Minibinder design against a Leptospiraceae polymer-forming cytoskeletal protein

A lysine set in an otherwise hydrophobic strand is the most distinctive residue of this site on the polymer-forming cytoskeletal protein of a Leptospiraceae bacterium. A short loop links that strand to a stretch rich in aromatic residues.

Target sequence: MYESKKFTKLGKSLTISDNQITVDEDLFIDCNVNASRIEANNKTIVIGENATVTGEIHGRVVQIIGKLTGNVNADHLIQIEETAELHGDVAAPLIKLASRCRFYGQINYT

Starting binder, 93 residues: MKFEEAVSILKEMEEVIEIISPANNELDDDDFIGWILFKTKSGDKYFVNIFRKSVEVFKQNKKTGEWEEVDSAEASEEELKEAFKEILKKVLQ

Modelled complex:
Amino acid sequence: MYESKKFTKLGKSLTISDNQITVDEDLFIDCNVNASRIEANNKTIVIGENATVTGEIHGRVVQIIGKLTGNVNADHLIQIEETAELHGDVAAPLIKLASRCRFYGQINYT
Amino acid sequence: MKFEEAVSILKEMEEVIEIISPANNELDDDDFIGWILFKTKSGDKYFVNIFRKSVEVFKQNKKTGEWEEVDSAEASEEELKEAFKEILKKVLQ
Repeated sequence: MYESKKFTKLGKSLTISDNQITVDEDLFIDCNVNASRIEANNKTIVIGENATVTGEIHGRVVQIIGKLTGNVNADHLIQIEETAELHGDVAAPLIKLASRCRFYGQINYT
Repeated sequence: MKFEEAVSILKEMEEVIEIISPANNELDDDDFIGWILFKTKSGDKYFVNIFRKSVEVFKQNKKTGEWEEVDSAEASEEELKEAFKEILKKVLQ
């Protein structure tokens, strides 16, 4: 599935309720979002280069390219890219930090 | 370098007082081996990304909480073990 930077994908599996966002598909966020929690059930969440996101993030794989404030939990992999700025704690079985990423927080194990 | 070899090297370092790594390291990635978080007697925290042919070492700034790469090495799978030891000697002195 190809995602374009020209739109935010909102699928039928999406639920927005009580400042929480839940999807059952891969989620690409390339805009500003302020939520308490964003979950992709067993799917990938990408915080795009044009995004500034606030909220607790949970997915199977979480890739951070843009800016995020909040904690990140991934069931498999967290990847923090060299362009990323992350303020919060991370936890996942696999964690990849890019050499020039801006990551502020604790690394928790599962 | 194998994941268990990296852990063994860290266990031999007198400066290292705590080693934390994931219990399950399953990854469908041909290059990435795993990560290790360790703490030293000085209270510093370090994070290691281990790949088949490279290793990257980060140190957390105690005042800001920022993780900064302090050294890395790229070597053959056979030579990476010694390269990692040399990095540790340099950054933990």

All structures and binding outcomes here are computer predictions, not measurements. Each mutant is built from and compared with the incumbent, the best design so far, and its edits are dropped unless it takes over. Of the residues named below, those numbered up to 69 are the binder's, and those from 76 onward, including the lysine K96, are the target's.

1. E26Q/L37F/Q60R is predicted to destabilize the complex severely. No reliable bound arrangement emerges. In the starting binder, Q60 on strand 4 hydrogen bonds to the target's G105 backbone, L37 on strand 2 grazes I107, and loop residue E26 has no lasting contact. Larger side chains at 37 or 60 may crowd the interface.

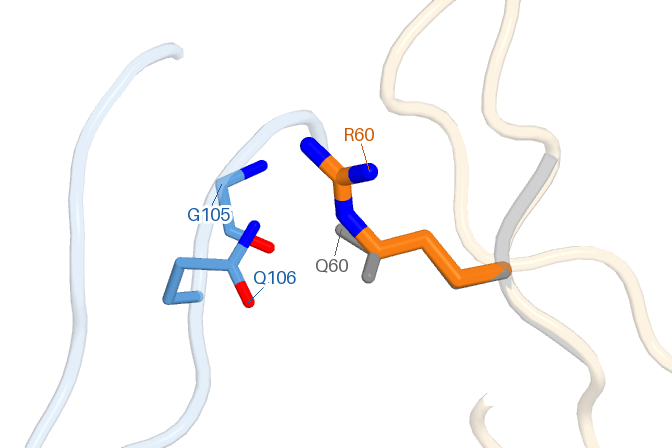
Q60R near target G105 and Q106, overlaid on the earlier pose, with the old side chain gray, the new one orange and target residues blue. These views use one predicted model apiece and draw its polar contacts as dashes; the text counts only contacts that most of the models share.

2. D29E/F58V/E66K leaves predicted affinity about the same. E29 preserves the salt bridge to target K96. The smaller V58 keeps S99 but loses L97 and A98, while K66 reaches R102 as well as Y104. Gains and losses may cancel.

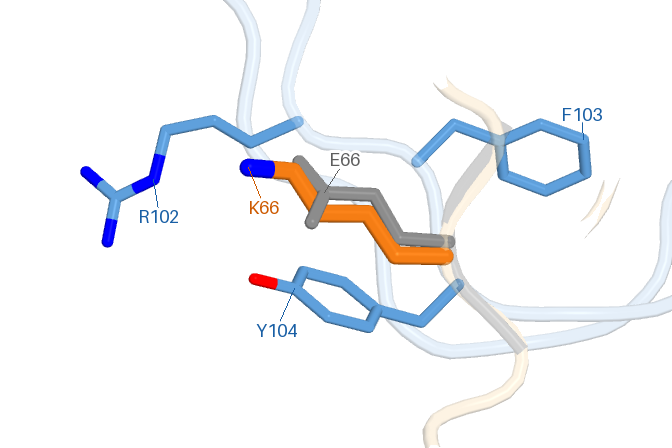
E66K beside target R102, F103 and Y104.

3. With I19V/F32W/E66R, the modelled interaction gets much stronger, and this mutant becomes the incumbent. In the binder's loop, the broader ring of W32 adds target L77 and I95 to the L94 and K96 that phenylalanine covers. On strand 5, R66 lies against R102 and Y104 and hydrogen bonds to the backbone of R100 and C101. V19 makes no lasting contact, so the other two edits are the likelier contributors, though their effects cannot be separated.

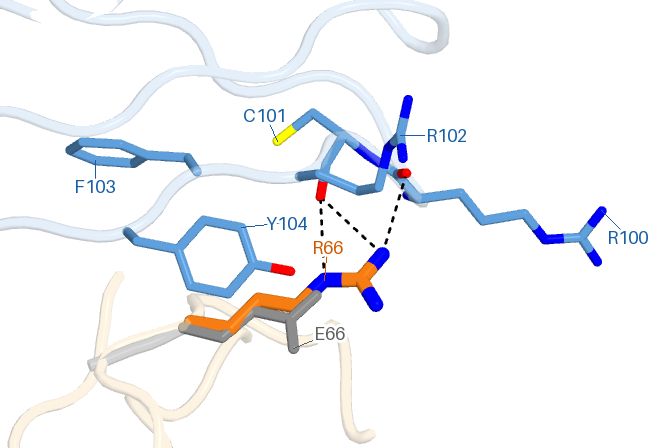
E66R with the target stretch from R100 to Y104.

4. L37H/K45R/F58Y is predicted to bind far more weakly. H37 exchanges a hydrophobic contact with target I107 for a hydrogen bond to Y109. Y58 bonds to the S99 backbone but no longer rests on L97 and A98, and R45 keeps the bond to Q106. The new polar contacts seem a poor trade for nonpolar packing.

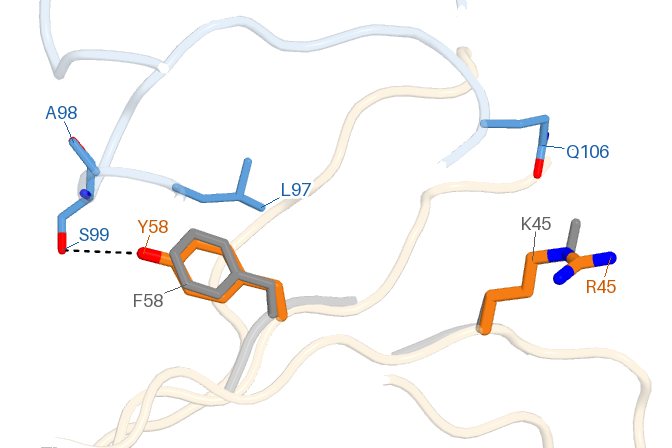
F58Y and K45R with target L97, A98, S99 and Q106.

5. Predicted affinity decreases sharply with N25V/N49Y/F58H. The binder has no dependable placement. The edits remove the N49 amide that bonds to the target's L97 backbone, make the ring at 58 more polar and alter a loop residue that only brushes L94. Tyrosine may be too bulky so near the target's main chain.

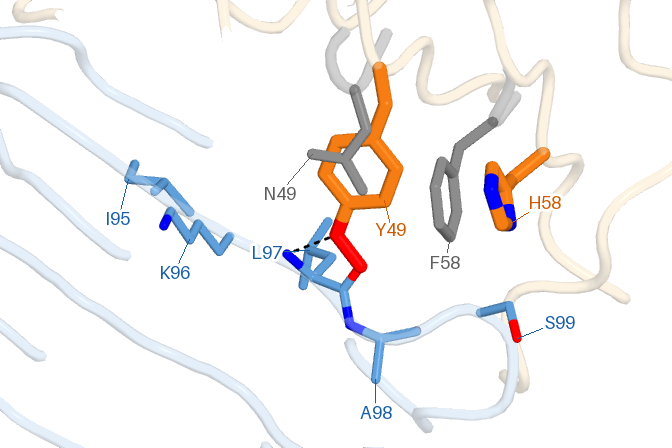
N49Y and F58H alongside target I95 through S99.

6. W32Y/L37V/G65Y makes little difference to the modelled interaction. Y32 loses target L77 but gains a hydrogen bond to the I95 backbone, and V37 still touches I107. Position 65 pairs with G105 through its main chain, which plausibly explains why it tolerates a large side chain.

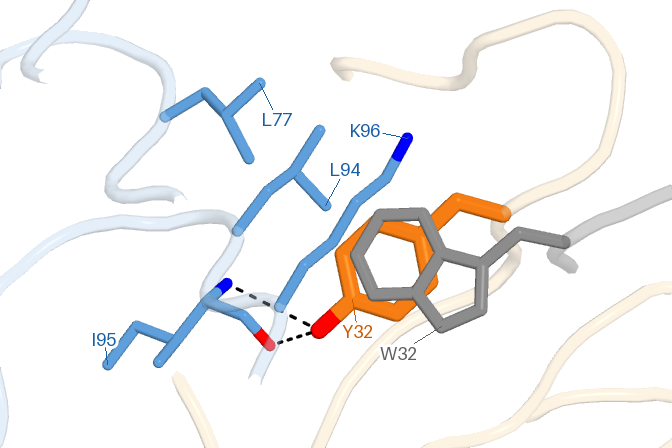
W32Y among target L77, L94, I95 and K96.

7. W32Y/W35Y/W67Y is predicted to bind about as tightly as the incumbent. Y32 again trades target L77 for a bond to I95. On strand 2, Y35 bonds to the backbone of A92 instead of P93 and loses I107 and Y109. Y67 gives up L97 and G105 but stays on F103 and I107. Tyrosines appear to preserve enough of the aromatic surface.

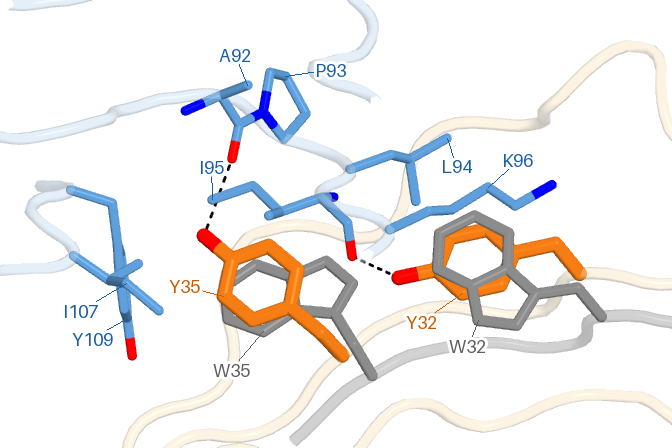
W35Y and W32Y with target A92 through K96, I107 and Y109.

8. P22G/A23K/W35F is predicted to stabilize the complex, and all three edits carry forward. The contacts do not readily explain the gain. G22 and K23 on strand 1 only skim the target, and F35 retains just L94, losing the tryptophan's hydrogen bond and wider reach. Elsewhere, binder E26 comes to rest against H76.

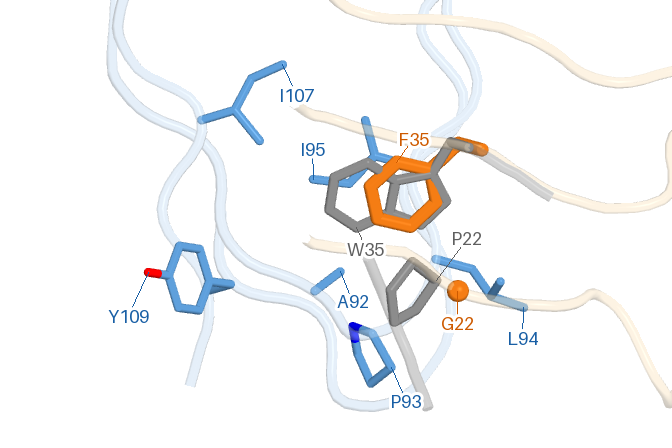
W35F and P22G near target A92 through I95, I107 and Y109.

9. The modelled interaction gets far weaker with W32Y/F58Y/R66D. No trustworthy pose is found. The short, acidic D66 is unlikely to reproduce the arginine's bond to the target's C101 backbone, and Y58 adds a hydroxyl to a ring that lies on L97, A98 and S99. Since W32Y is tolerated in mutants 6 and 7, suspicion falls on its companions.

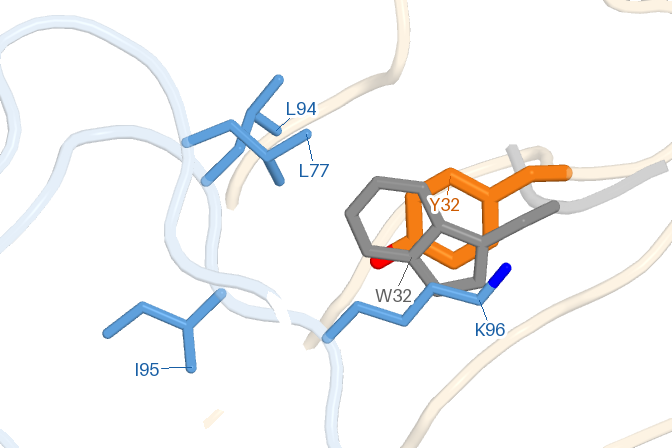
W32Y overlaid on the earlier pose, with target L77, L94, I95 and K96.

10. D30R/K45Q/F47I greatly decreases predicted affinity. On strand 3, I47 loses the phenylalanine's contact with target I95, and Q45 loses the lysine's hydrogen bond to Q106. The main-chain pairing of binder G65 with G105 also disappears. Position 30 has no lasting contact before or after, which points toward the strand 3 edits.

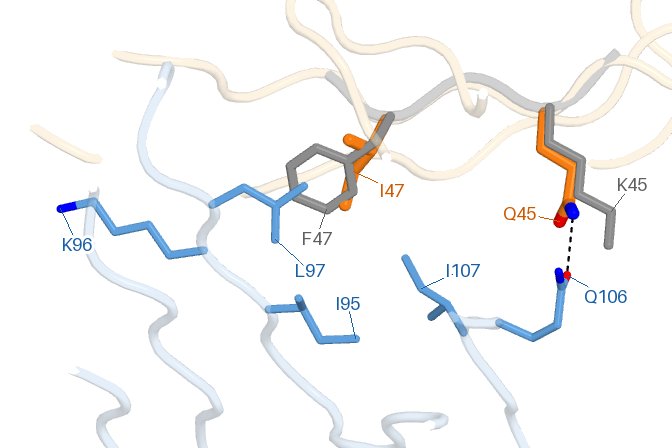
F47I and K45Q facing target I95, K96, L97, Q106 and I107.

11. K23D/F47M/E69Y is predicted to destabilize the complex greatly. F47 spans target I95, L97 and I107, whereas M47 reaches only L97. Y69 replaces a hydrogen bond to S99 with packing, and position 23 stays marginal. As in mutant 10, an aliphatic chain at 47 seems unable to cover the patch that a ring does.

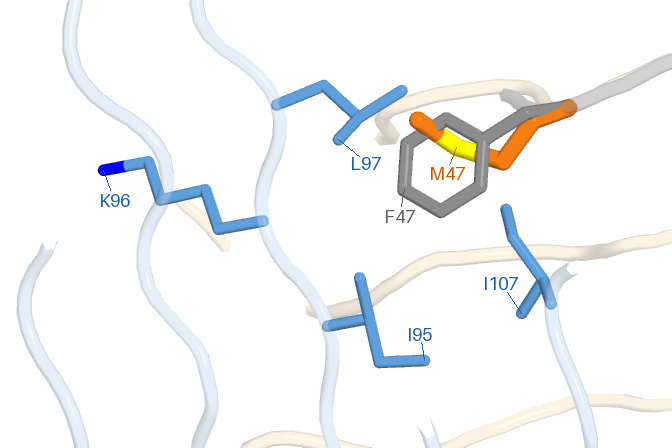
F47M opposite target I95, K96, L97 and I107.

12. D31G/F35W/E69F is predicted to bind more tightly and takes over as the incumbent. The restored W35 bonds to the target's P93 backbone and regains I95 and I107, while F69 lies against S99. G31 has no lasting contact but may let the loop settle, since binder D28 now forms a salt bridge with K96. Mutant 8 improves while losing W35, so the tryptophan cannot simply take the credit.

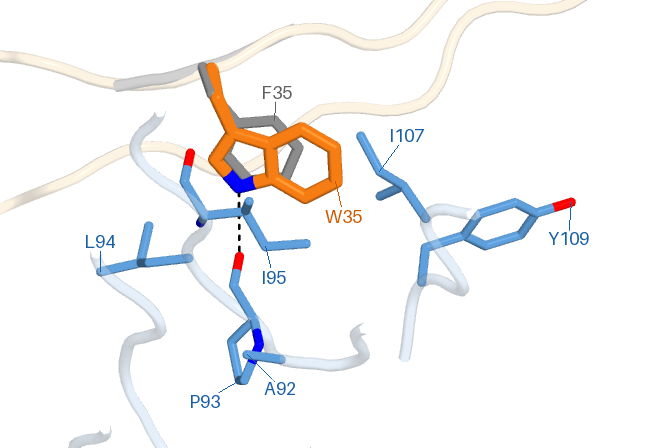
F35W with target A92 through I95, I107 and Y109.

13. Predicted affinity decreases with I20T/F58Y/W67Y. T20 still meets target Y109. Y58 again loses L97 while bonding to the S99 backbone, and Y67 loses the tryptophan's bond to G105. Every mutant carrying F58Y so far fares worse, but losing L97 is not a sufficient explanation, because V58 also loses it in mutant 2.

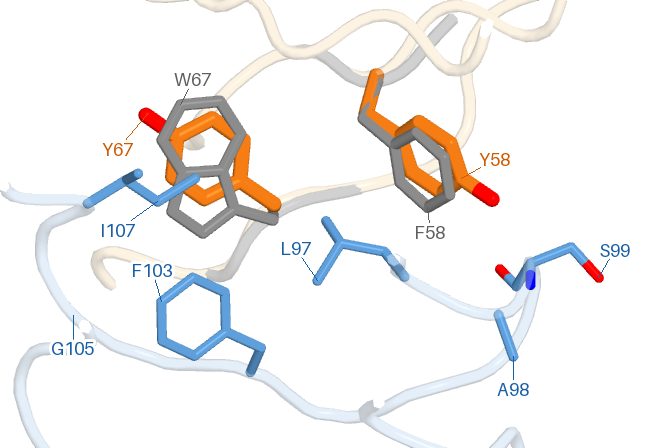
W67Y and F58Y with target L97 through S99, F103, G105 and I107.

14. W32E/E56M/Q60T makes the modelled interaction much weaker. The bound geometry is uncertain. E32 puts a charge where a ring covers target L77, L94 and I95, probably a cost even with K96 nearby. T60 may be too short to reach the G105 backbone, and the replaced E56 only grazes L97.

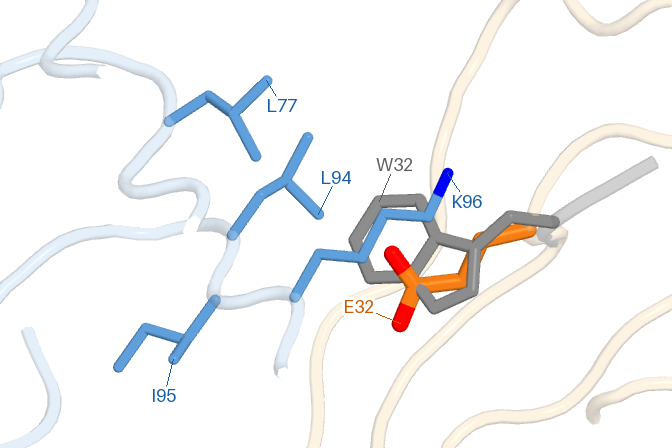
W32E overlaid on the earlier pose, among target L77, L94, I95 and K96.

15. G22A/W32Y/R66E is predicted to bind much more weakly. E66 hydrogen bonds to target Y104 but loses C101 and R102, and Y32 loses L77. A22 lacks the glycine's faint contacts, while binder W35 no longer packs against P93, nor L37 against I107. These scattered losses suggest a shift in how the binder sits.

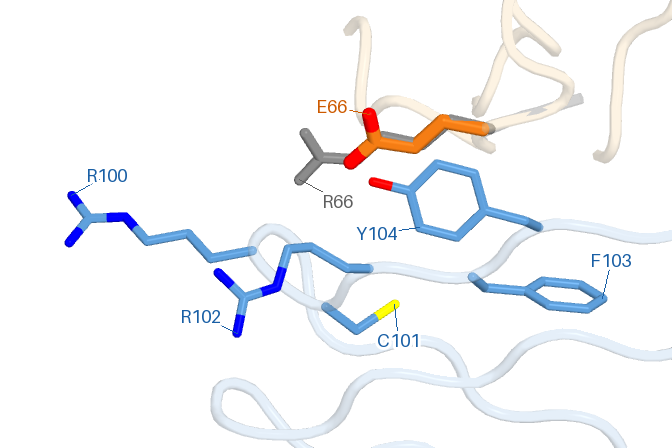
R66E beside target R100 through Y104.

16. For G22V/D30W/E56F, predicted affinity decreases steeply. The binder cannot be placed with confidence. In the incumbent, D30 forms a salt bridge with target K96, which tryptophan cannot supply. V22 and F56 also add bulk near P93 and L97, respectively, so crowding may contribute.

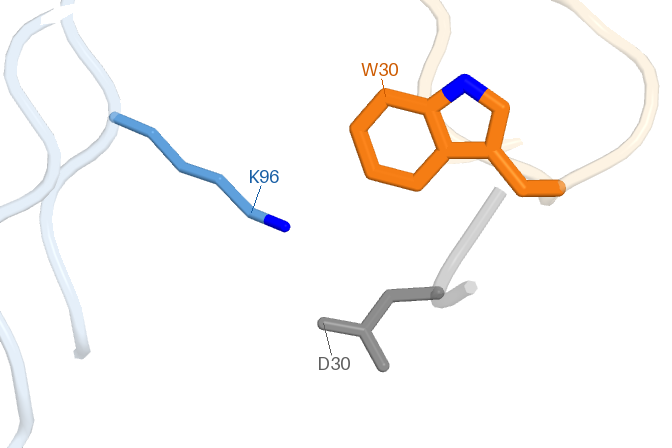
D30W overlaid on the earlier pose, next to target K96.

17. D28S/R66E/F69L leaves the predicted stability of the complex essentially unchanged. S28 gives up its salt bridge to target K96, L69 only brushes S99, and E66 makes the same exchange as in mutant 15. Binder D30 may be enough to satisfy K96. The result also argues against blaming R66E alone for that earlier drop.

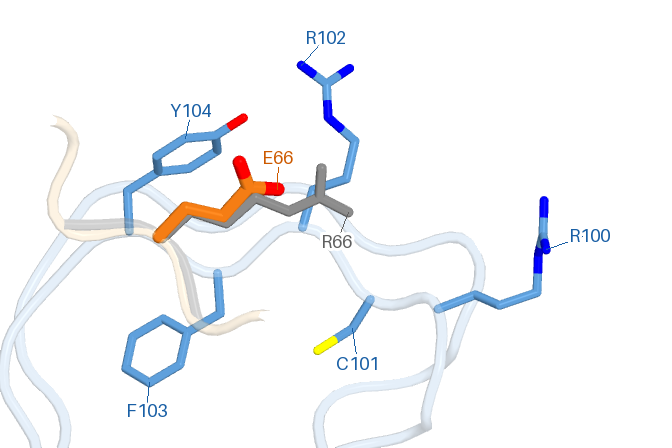
R66E with target R100, C101, R102, F103 and Y104.

18. With D28Y/F47W/N49Q, the modelled interaction gets weaker. W47 keeps target I95, L97 and I107, and Q49 keeps the bond to the L97 backbone, but binder W35 loses its packing against P93, I95 and I107. The larger strand 3 residues may push it aside. Y28 also forfeits the K96 salt bridge, a loss that mutant 17 tolerates.

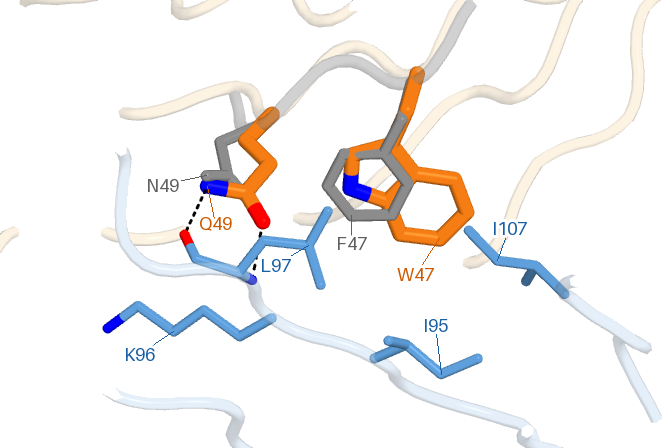
F47W and N49Q against target I95, K96, L97 and I107.

The best design overall is mutant 12, which is predicted to bind far more tightly than the starting binder. Its net edits are I19V/P22G/A23K/D31G/F32W/E66R/E69F.

Final sequence: MKFEEAVSILKEMEEVIEVISGKNNELDDDGWIGWILFKTKSGDKYFVNIFRKSVEVFKQNKKTGRWEFVDSAEASEEELKEAFKEILKKVLQ

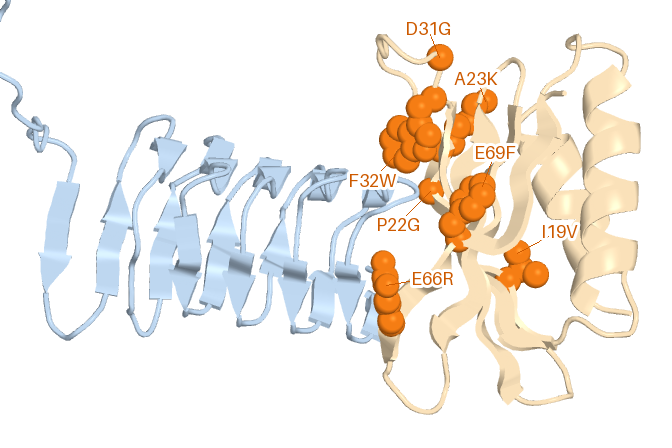
The whole final complex, with the target pale blue, the binder pale orange and side chains that differ from the start as orange spheres.

The predictions favor an aromatic face over the target's hydrophobic strands: binder W32 on L77 and L94 through K96, W35 on P93 through I95, F47 across I95, L97 and I107, and W67 on F103. Tyrosine can be tolerated at 32, 35 and 67, and phenylalanine at 35, whereas 47 appears to need phenylalanine. Around this core they favor hydrogen bonds from K45 to Q106 and from N49 and Q60 to the target backbone, main-chain pairing through 65 and 67, and an acidic loop near K96. Arginine suits 66 but is not indispensable.

Because edits come in groups, the cautions are inferences. The predictions disfavor an acid at 32, aliphatic or larger residues at 47, tyrosine or histidine at 58, rings in place of the aliphatic side chain at 37, and replacing G22, D30, N49 or Q60.